# Reading the interface between a minibinder and NapD

The target is the chaperone NapD from Shewanella: MTQMQEVHISSLVVHTAPEHIAGISEQINAIPNAEVWGDNPKGKIVVVLESETQGFLTETIEKINNLPNVLGTALVYHQFEPTSDQLNNGVEGRRPEEGL

The starting binder has 93 residues: RRRRRRWEERIREEFQELAERFVELLERASGEGGFTEFPRKLFRRVQQEFEEAKESPSSPRPMYKIIAALAALQEWVILDLEEEEEEEEEEEE

A model of the two together, with the target as the first chain:
């Protein structure tokens, strides 16, 4: 039984040549914790990553960076919530409905 | 008035700040003649999803994914503008 109580959310811009956008997007969408949100004809792909651990997030970024014809990746945003310990993330999220 | 959870207030403020910066960036990019149609479509999706998430805020995860997408969208536009400037200075590559 696994106790996966962290949530790591990141986004990155993937750089590639325009002719490789479709293939790379398909490979990224095949990665379980990655989702392409958009691309443009200049070869930019917006990817949002979600992972239950920081290690899986790092592995996913490396996997994307190592895809053939990926020229580079830029990590733009990251947010993490280690919910198993209820540290700082318990302050902002996962609070039950406390309105009213 | 009612009490809001702290994460709702922080997320709304963060989204608002990013959205305002993004609109300003789009105005500059449009004046430069860049590719603004693609980022505008994604921005509309981001806004729509954020509005839906505000109606049923059961957890911060869906909203943080939206914010992450918006942040990457801003970088996307910045990178496109920088590439156009580099092409002017350099021959190719």
């Amino acid at each position: 039984m696994t106790q996966m109580q962290e949530v790591h959310i990141s986004s990155l811009v993937v750089h590639t040549a325009p002719e490789h956008i479709a293939g790379i997007s398909e490979q990224i969408n095949a990665i379980p914790n990655a989702e392409v949100w958009g691309d443009n004809p200049k070869g930019k792909i917006v990817v949002v990553l979600e992972s239950e651990t920081q290690g899986f997030l790092t592995e996913t970024i490396e996997k994307i960076n190592n895809l053939p014809n990926v020229l580079g990746t830029a990590l733009v945003y990251h947010q993490f919530e280690p919910t198993s310990d209820q540290l700082n993330n318990g302050v902002e999220g996962r609070r039950p409905e406390e309105g009213l | 008035r009612r009490r809001r959870r702290r994460w709702e207030e922080r997320i709304r403020e963060e989204f608002q700040e990013l959205a305002e910066r993004f609109v300003e960036l789009l105005e500059r990019a449009s004046g430069e003649g860049g590719f603004t149609e693609f980022p505008r479509k994604l921005f509309r999706r981001v806004q729509q999803e954020f509005e839906e998430a505000k109606e049923s805020p059961s957890s911060p995860r869906p909203m943080y994914k939206i914010i992450a997408a918006l942040a990457a969208l801003q970088e996307w536009v910045i990178l496109d503008l920088e590439e156009e400037e580099e092409e002017e200075e350099e021959e190719e590559e």

The site is a face of NapD's strands and an adjoining loop. Binder helix 3 lies across target Ile9, Ser11, Val46 and Tyr77, while helix 2 covers target Trp37 and the loop around Pro41. Every structure and every verdict on binding here comes from computation, not measurement.

Each variant is built on the best design so far, called the incumbent, and compared with it. Residues belong to the binder unless assigned to the target or NapD.

## Helix 3 and the target's strands

Q: Arg45 pairs with target Glu35 and touches its Trp37, Tyr64 rests on target Gln79, and Glu83 pairs with target Lys44. What do Arg45Ser, Tyr64Arg and Glu83Phe do?

A: The predicted effect is neutral, so the starting design stays. Arg64 gains a hydrogen bond to target Tyr77 and a salt bridge to target Glu81, but Ser45 and Phe83 make no lasting contact. Gains and losses may cancel.

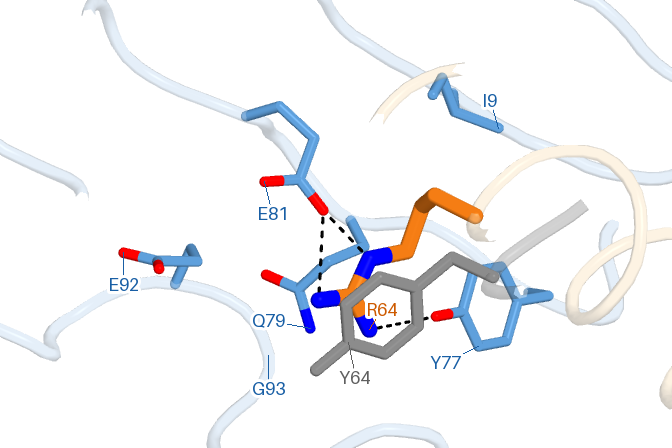
Tyr64Arg, with the old side chain gray, the new one orange, and target residues including Tyr77 and Glu81 blue. Here and below, any dashes link polar atoms that lie close in one sampled model; the description keeps to bonds found in a majority of the models.

Q: Tyr64 touches target Gln79, while Lys65 lies on target Ile9 and Val48 and pairs with its Glu50. How does Tyr64Arg with Lys65Arg fare?

A: With a positive predicted effect, this variant becomes the incumbent. Arg64 again bonds to target Tyr77 and Glu81, and Arg65 bridges target Glu35 and Glu50, although Glu14 loses its bond to target Tyr77. Arginine's broad charged tip probably suits these acidic patches, but neither mutation is tested alone.

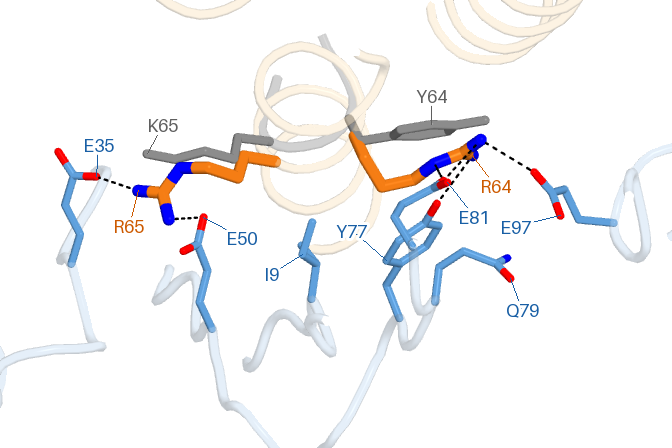
Tyr64Arg and Lys65Arg with target Ile9, Glu35, Glu50 and Glu81.

Q: Arg5 has no regular partner, and Ala72 sits against target Val46. What follows from Arg5Tyr and Ala72Met?

A: The predicted effect is strongly negative, and no reliable bound arrangement emerges. Methionine may be too large for the space between helix and strands.

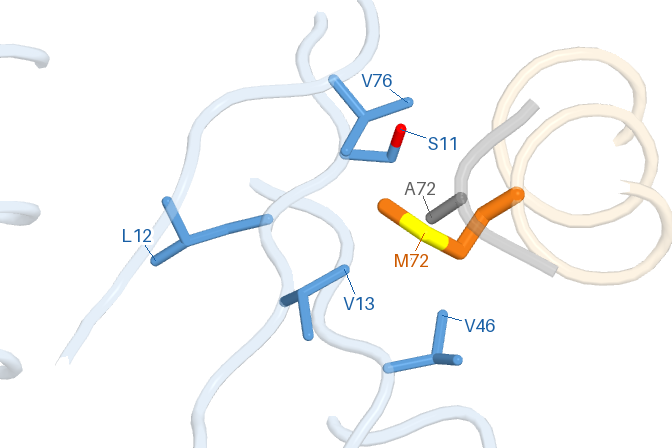
Ala72Met with target Ser11, Val13 and Val46.

Q: Ile67 and Ala71 both touch target Tyr77, while Arg10 is free. What about Arg10Glu, Ile67Asp and Ala71Tyr?

A: Their predicted effect is negative. Asp67 hydrogen-bonds to target Tyr77 and Tyr71 leans on it, but Arg64 loses its own bond there and Arg65 releases target Glu35. Added charge and bulk around the ring may disturb the neighbors.

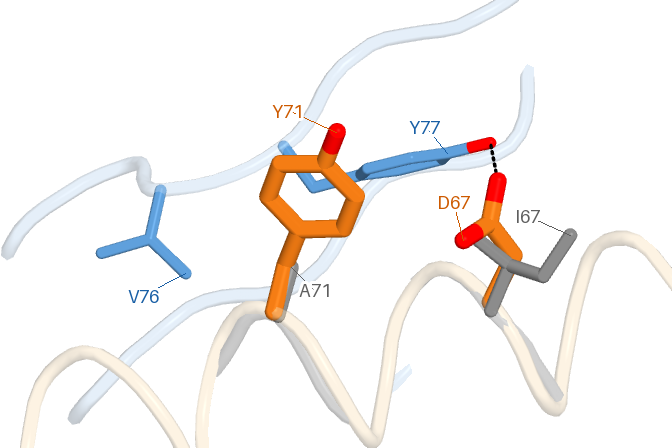
Ile67Asp and Ala71Tyr with target Val76 and Tyr77.

Q: Pro60 meets target Glu81 and Leu87, and Glu75 spans target Val13 and Val76. How do Pro60Val and Glu75Asp compare with the incumbent?

A: A large negative effect is predicted. Val60 only grazes target Glu81, Asp75 misses target Val13, and Leu79 leaves target Lys44. The shorter acid, the loss of proline early in the helix, or both could be responsible.

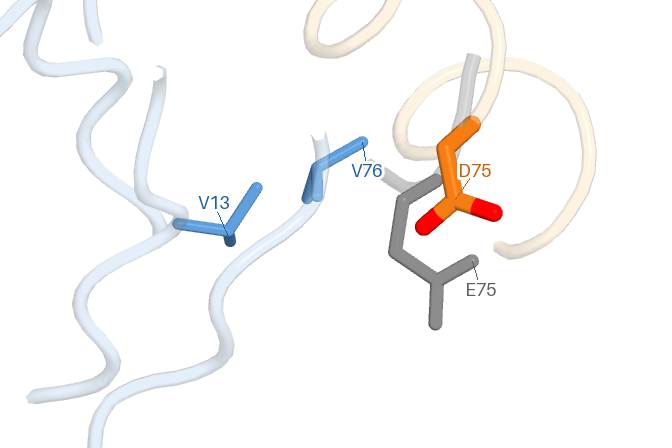
Glu75Asp with target Val13 and Val76.

Q: Arg6 just brushes target Glu92, as Ile66 does target Trp37. What happens with Arg6Tyr and Ile66Phe?

A: The predicted effect is sharply negative, leaving the binder's placement uncertain. Such faint original contacts do not explain the result.

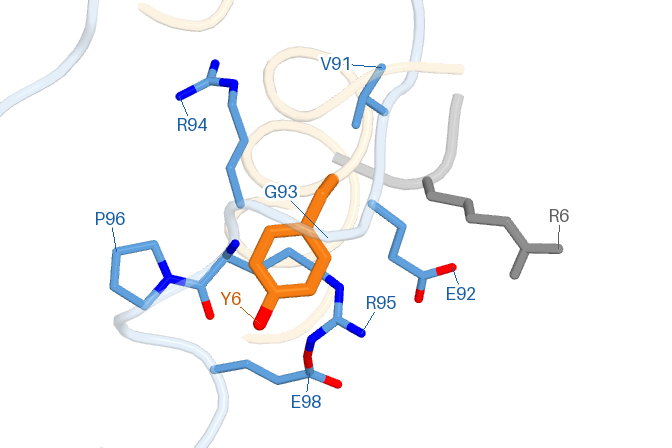
Arg6Tyr, overlaid on the incumbent's pose, with target Glu92, Arg94 and Arg95.

Q: Glu75 lies on target Val13 and Val76, and Leu79 on target Lys44. What do Glu75Arg and Leu79Trp bring?

A: Essentially no effect is predicted, and neither is kept. Trp79 spreads over target Val13, His15, Lys44 and Ala74, while Arg75 retains only target Val76. Covering more surface need not improve a design.

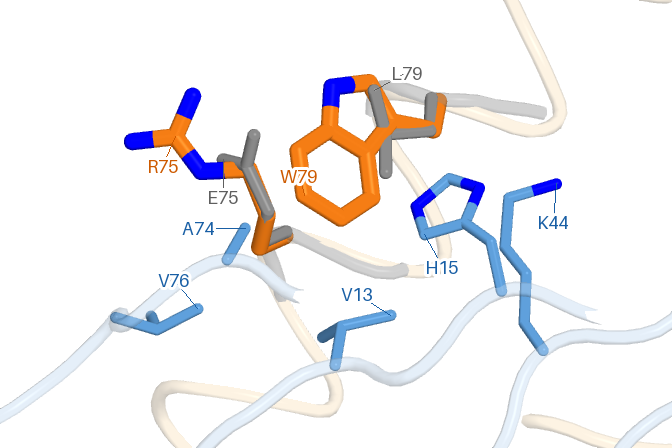
Glu75Arg and Leu79Trp with target Val13, His15, Lys44 and Val76.

Q: Arg10 is free, Arg61 engages target Val7 and Glu50, and Asp80 bonds to target Asn40 and Lys44. What results from Arg10Asn, Arg61Asn and Asp80Asn?

A: The predicted effect is negative. Asn61 touches target Val7 and Ile9, and Asn80 disengages. Losing the salt bridges to target Glu50 and Lys44 is a plausible cause.

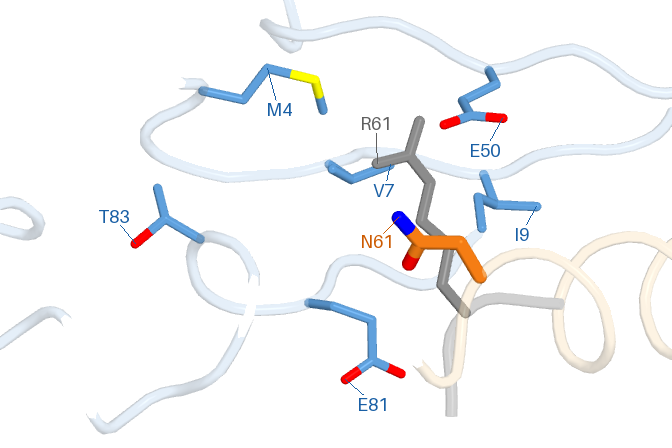
Arg61Asn with target Val7, Ile9 and Glu50.

## The middle of helix 3

Q: Glu49 rests on target Trp37, while Ala68 touches target Tyr77 and has a backbone hydrogen bond with its Ser11. How do Glu49Val and Ala68Met fare?

A: Their predicted effect is strongly negative, with no dependable model of the complex. The backbone bond implies a close approach that may leave little room for methionine.

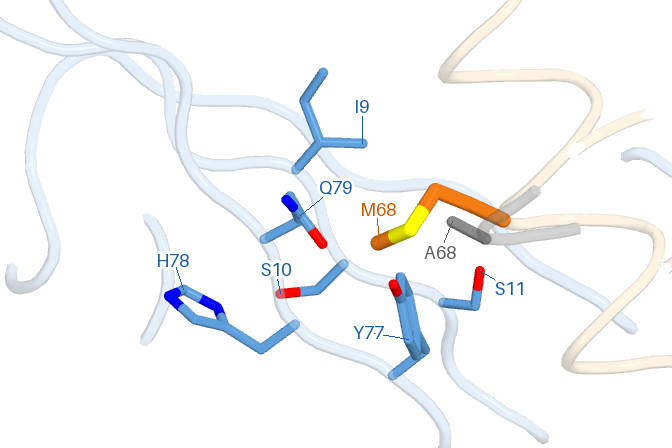
Ala68Met with target Ile9, Ser11 and Tyr77.

Q: Arg65 bridges target Glu35 and Glu50, Ala72 meets target Val46, and Leu79 meets target Lys44. What do Arg65Lys, Ala72Phe and Leu79Lys do?

A: The predicted effect is heavily negative, and the binder finds no convincing position. Since the starting design docks with Lys65, the likelier causes are the bulk of Phe72 or repulsion between Lys79 and target Lys44.

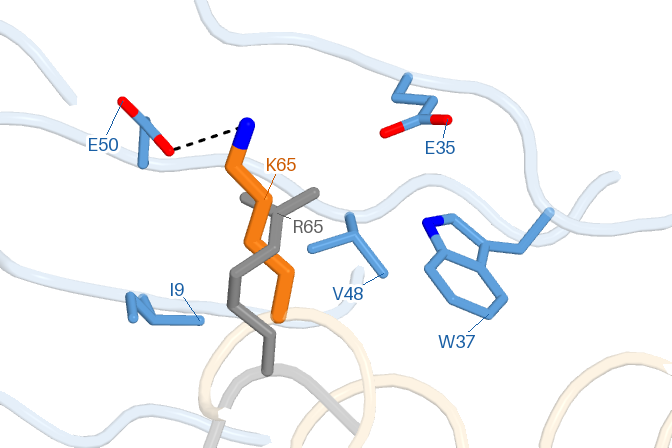
Arg65Lys with target Ile9, Glu35 and Glu50.

Q: With Arg10 free and Ala72 against target Val46, what comes of Arg10Leu and Ala72Leu?

A: A large negative effect is predicted, without a trustworthy complex. Methionine, phenylalanine and leucine at position 72 share this outcome, which suggests crowding, though each comes with other mutations.

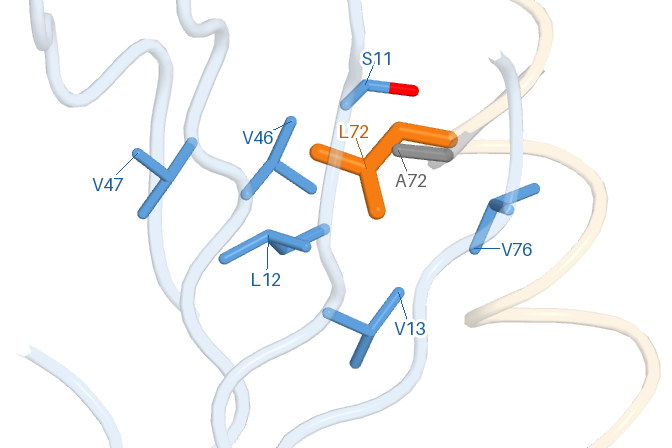
Ala72Leu, overlaid on the incumbent's pose, with target Ser11, Val13 and Val46.

Q: Ala68 contacts target Ser11 and Tyr77, Ala69 target Trp37, and Leu79 target Lys44. What about Ala68Val, Ala69Met and Leu79Trp?

A: The predicted effect is strongly negative. Each new side chain touches more of NapD, but Leu42 leaves target Trp37, Pro60 leaves target Glu81, and Arg64 loses its bond to target Tyr77. Trp79 appears in a neutral variant, so the bulk replacing the alanines probably wedges the helix out of place.

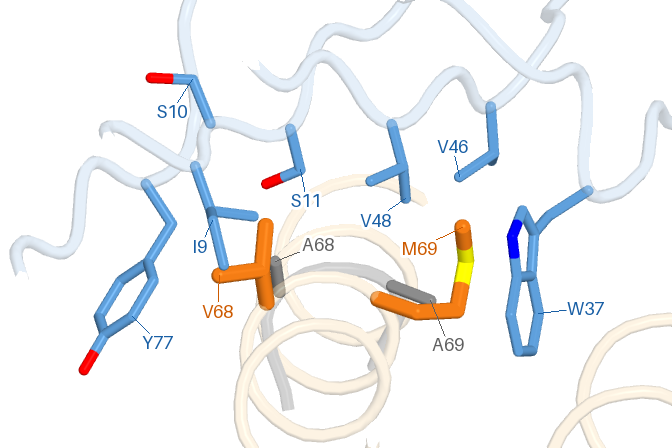
Ala68Val and Ala69Met with target Ser11, Trp37, Val46 and Tyr77.

Q: Arg5 is free, Ile66 skims target Trp37, and Ala68 meets target Ser11 and Tyr77. What follows from Arg5Tyr, Ile66Leu and Ala68Met?

A: Here the predicted effect is severely negative, and docking is unresolved. Crowding at position 68 would fit all the variants that enlarge it.

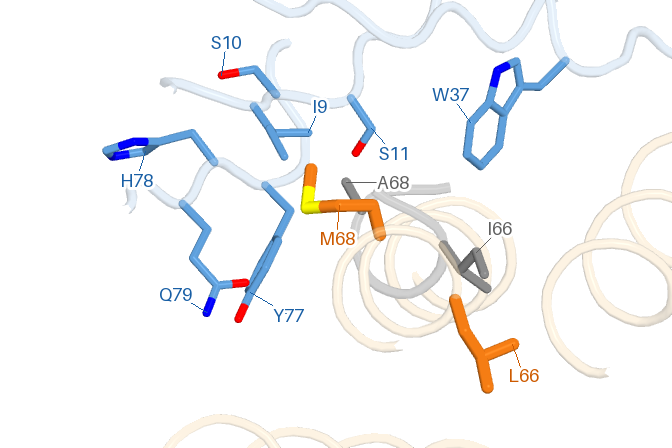
Ile66Leu and Ala68Met with target Ser11, Trp37 and Tyr77.

## The target's loop and neighboring strands

Q: Trp76 covers target Asp39, Asn40, Lys44 and Val46, Leu79 touches target Lys44, and Glu84 pairs with target Lys42. How do Trp76Met, Leu79Glu and Glu84Leu fare?

A: The predicted effect is positive, and all three join the incumbent. Glu79 hydrogen-bonds to target His15 and forms a salt bridge with its Lys44. Met76 keeps target Asn40, Lys44 and Val46, while Leu84 has no lasting partner. An acid plausibly suits this basic patch, although the credit cannot be divided.

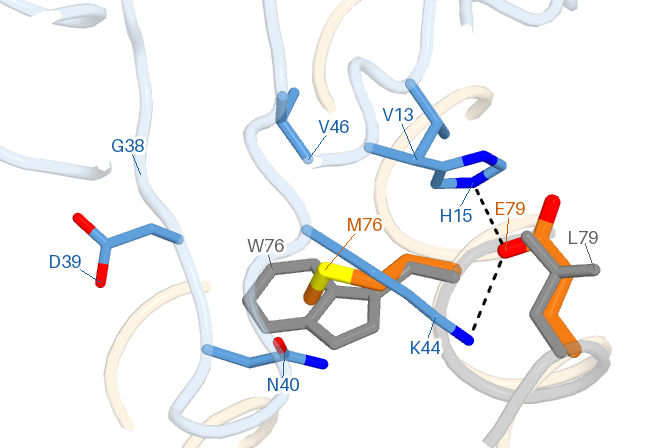
Trp76Met and Leu79Glu with target His15, Asn40, Lys44 and Val46.

Q: Glu13 is free, Phe38 rests on target Asn40 and Pro41, and Glu75 on target Val13 and Val76. What do Glu13Arg, Phe38Val and Glu75Arg do?

A: The incumbent stays, as the predicted effect is neutral. Val38 touches only target Asn40, while Arg75 keeps both valines. Reach may matter more than charge at position 75.

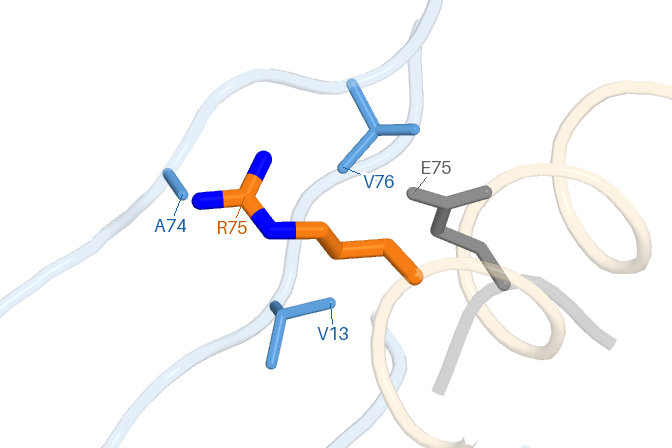
Glu75Arg with target Val13, Ala74 and Val76.

Q: Phe38 touches target Asn40 and Pro41, while Ser56, in a binder loop, has no partner. What about Phe38Val with Ser56Arg?

A: The predicted effect is negligible, and neither is carried forward. Val38 reaches both target residues this time, and Arg56 remains free. Position 38 seems not to need an aromatic ring.

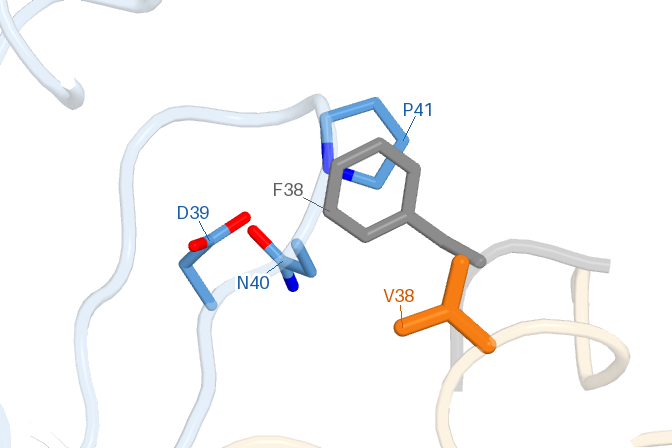
Phe38Val with target Asp39, Asn40 and Pro41.

Q: Leu42 lies on target Gly38, and Asp80 bonds to target Asn40 and Lys44. What results from Leu42Gln and Asp80Trp?

A: A negative effect is predicted. Gln42 adds a hydrogen bond to the backbone of target Asp39, but Trp80 merely leans on target Lys42, and Glu79 loses its bond to target His15. As with Asp80Asn, removing the acid probably undoes useful polar interactions.

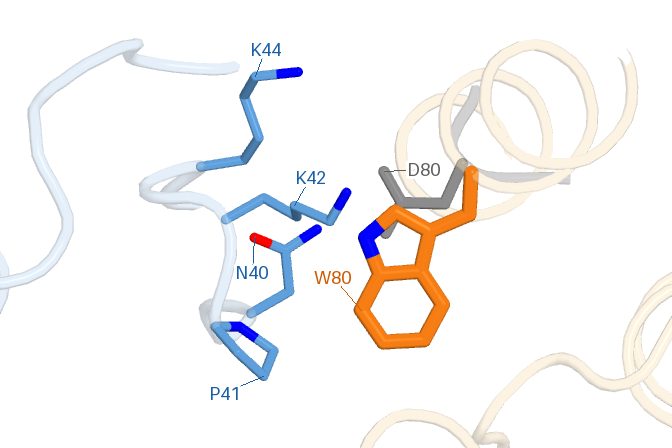
Asp80Trp with target Asn40, Lys42 and Lys44.

Q: Arg65 pairs with target Glu35 and Glu50, Ala72 touches target Val46, and Glu75 spans target Val13 and Val76. How do Arg65Ile, Ala72Leu and Glu75Ile fare?

A: Their predicted effect is strongly negative, and no credible complex forms. Crowding at position 72 may be compounded by the loss of arginine's salt bridges.

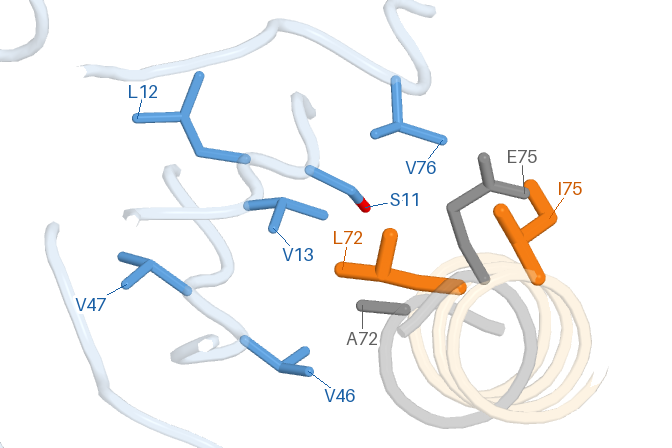
Ala72Leu and Glu75Ile with target Val13, Val46 and Val76.

## The whole interface

The best design carries Tyr64Arg, Lys65Arg, Trp76Met, Leu79Glu and Glu84Leu: RRRRRRWEERIREEFQELAERFVELLERASGEGGFTEFPRKLFRRVQQEFEEAKESPSSPRPMRRIIAALAALQEMVIEDLEELEEEEEEEEE

Their combined predicted effect is strongly positive relative to the start, and the interface is modelled with confidence.

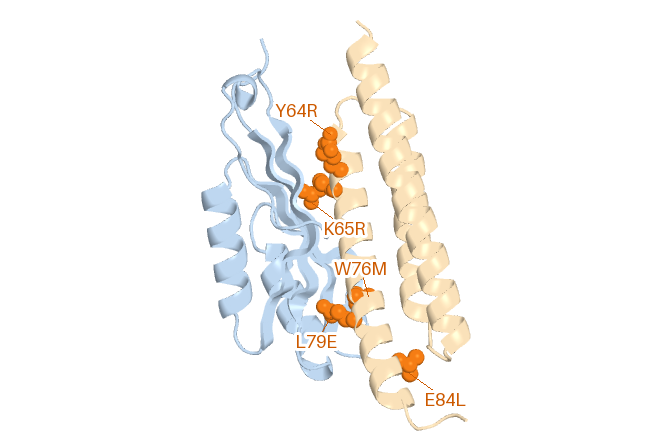
The final complex, with NapD pale blue, the binder pale orange, and side chains that differ from the start as orange spheres.

The predictions favor a helix with small residues at its center and charges on either side. Ala68, Ala69 and Ala72 fit against target Ser11, Trp37 and Val46, while Ile67 and Ala71 meet target Tyr77. On one side, Arg61, Arg64 and Arg65 complement NapD's Glu35, Glu50 and Glu81. On the other, Glu79, Asp80 and Glu83 surround target Lys44, beside the flexible Met76. Position 75 accepts a long side chain of either charge, and position 38 takes phenylalanine or valine.

The predictions argue against enlarging the central alanines or removing the charges at positions 61 and 80, and less certainly against shortening residue 75 or placing a ring at 66. All these preferences are inferred from mutations made in combination.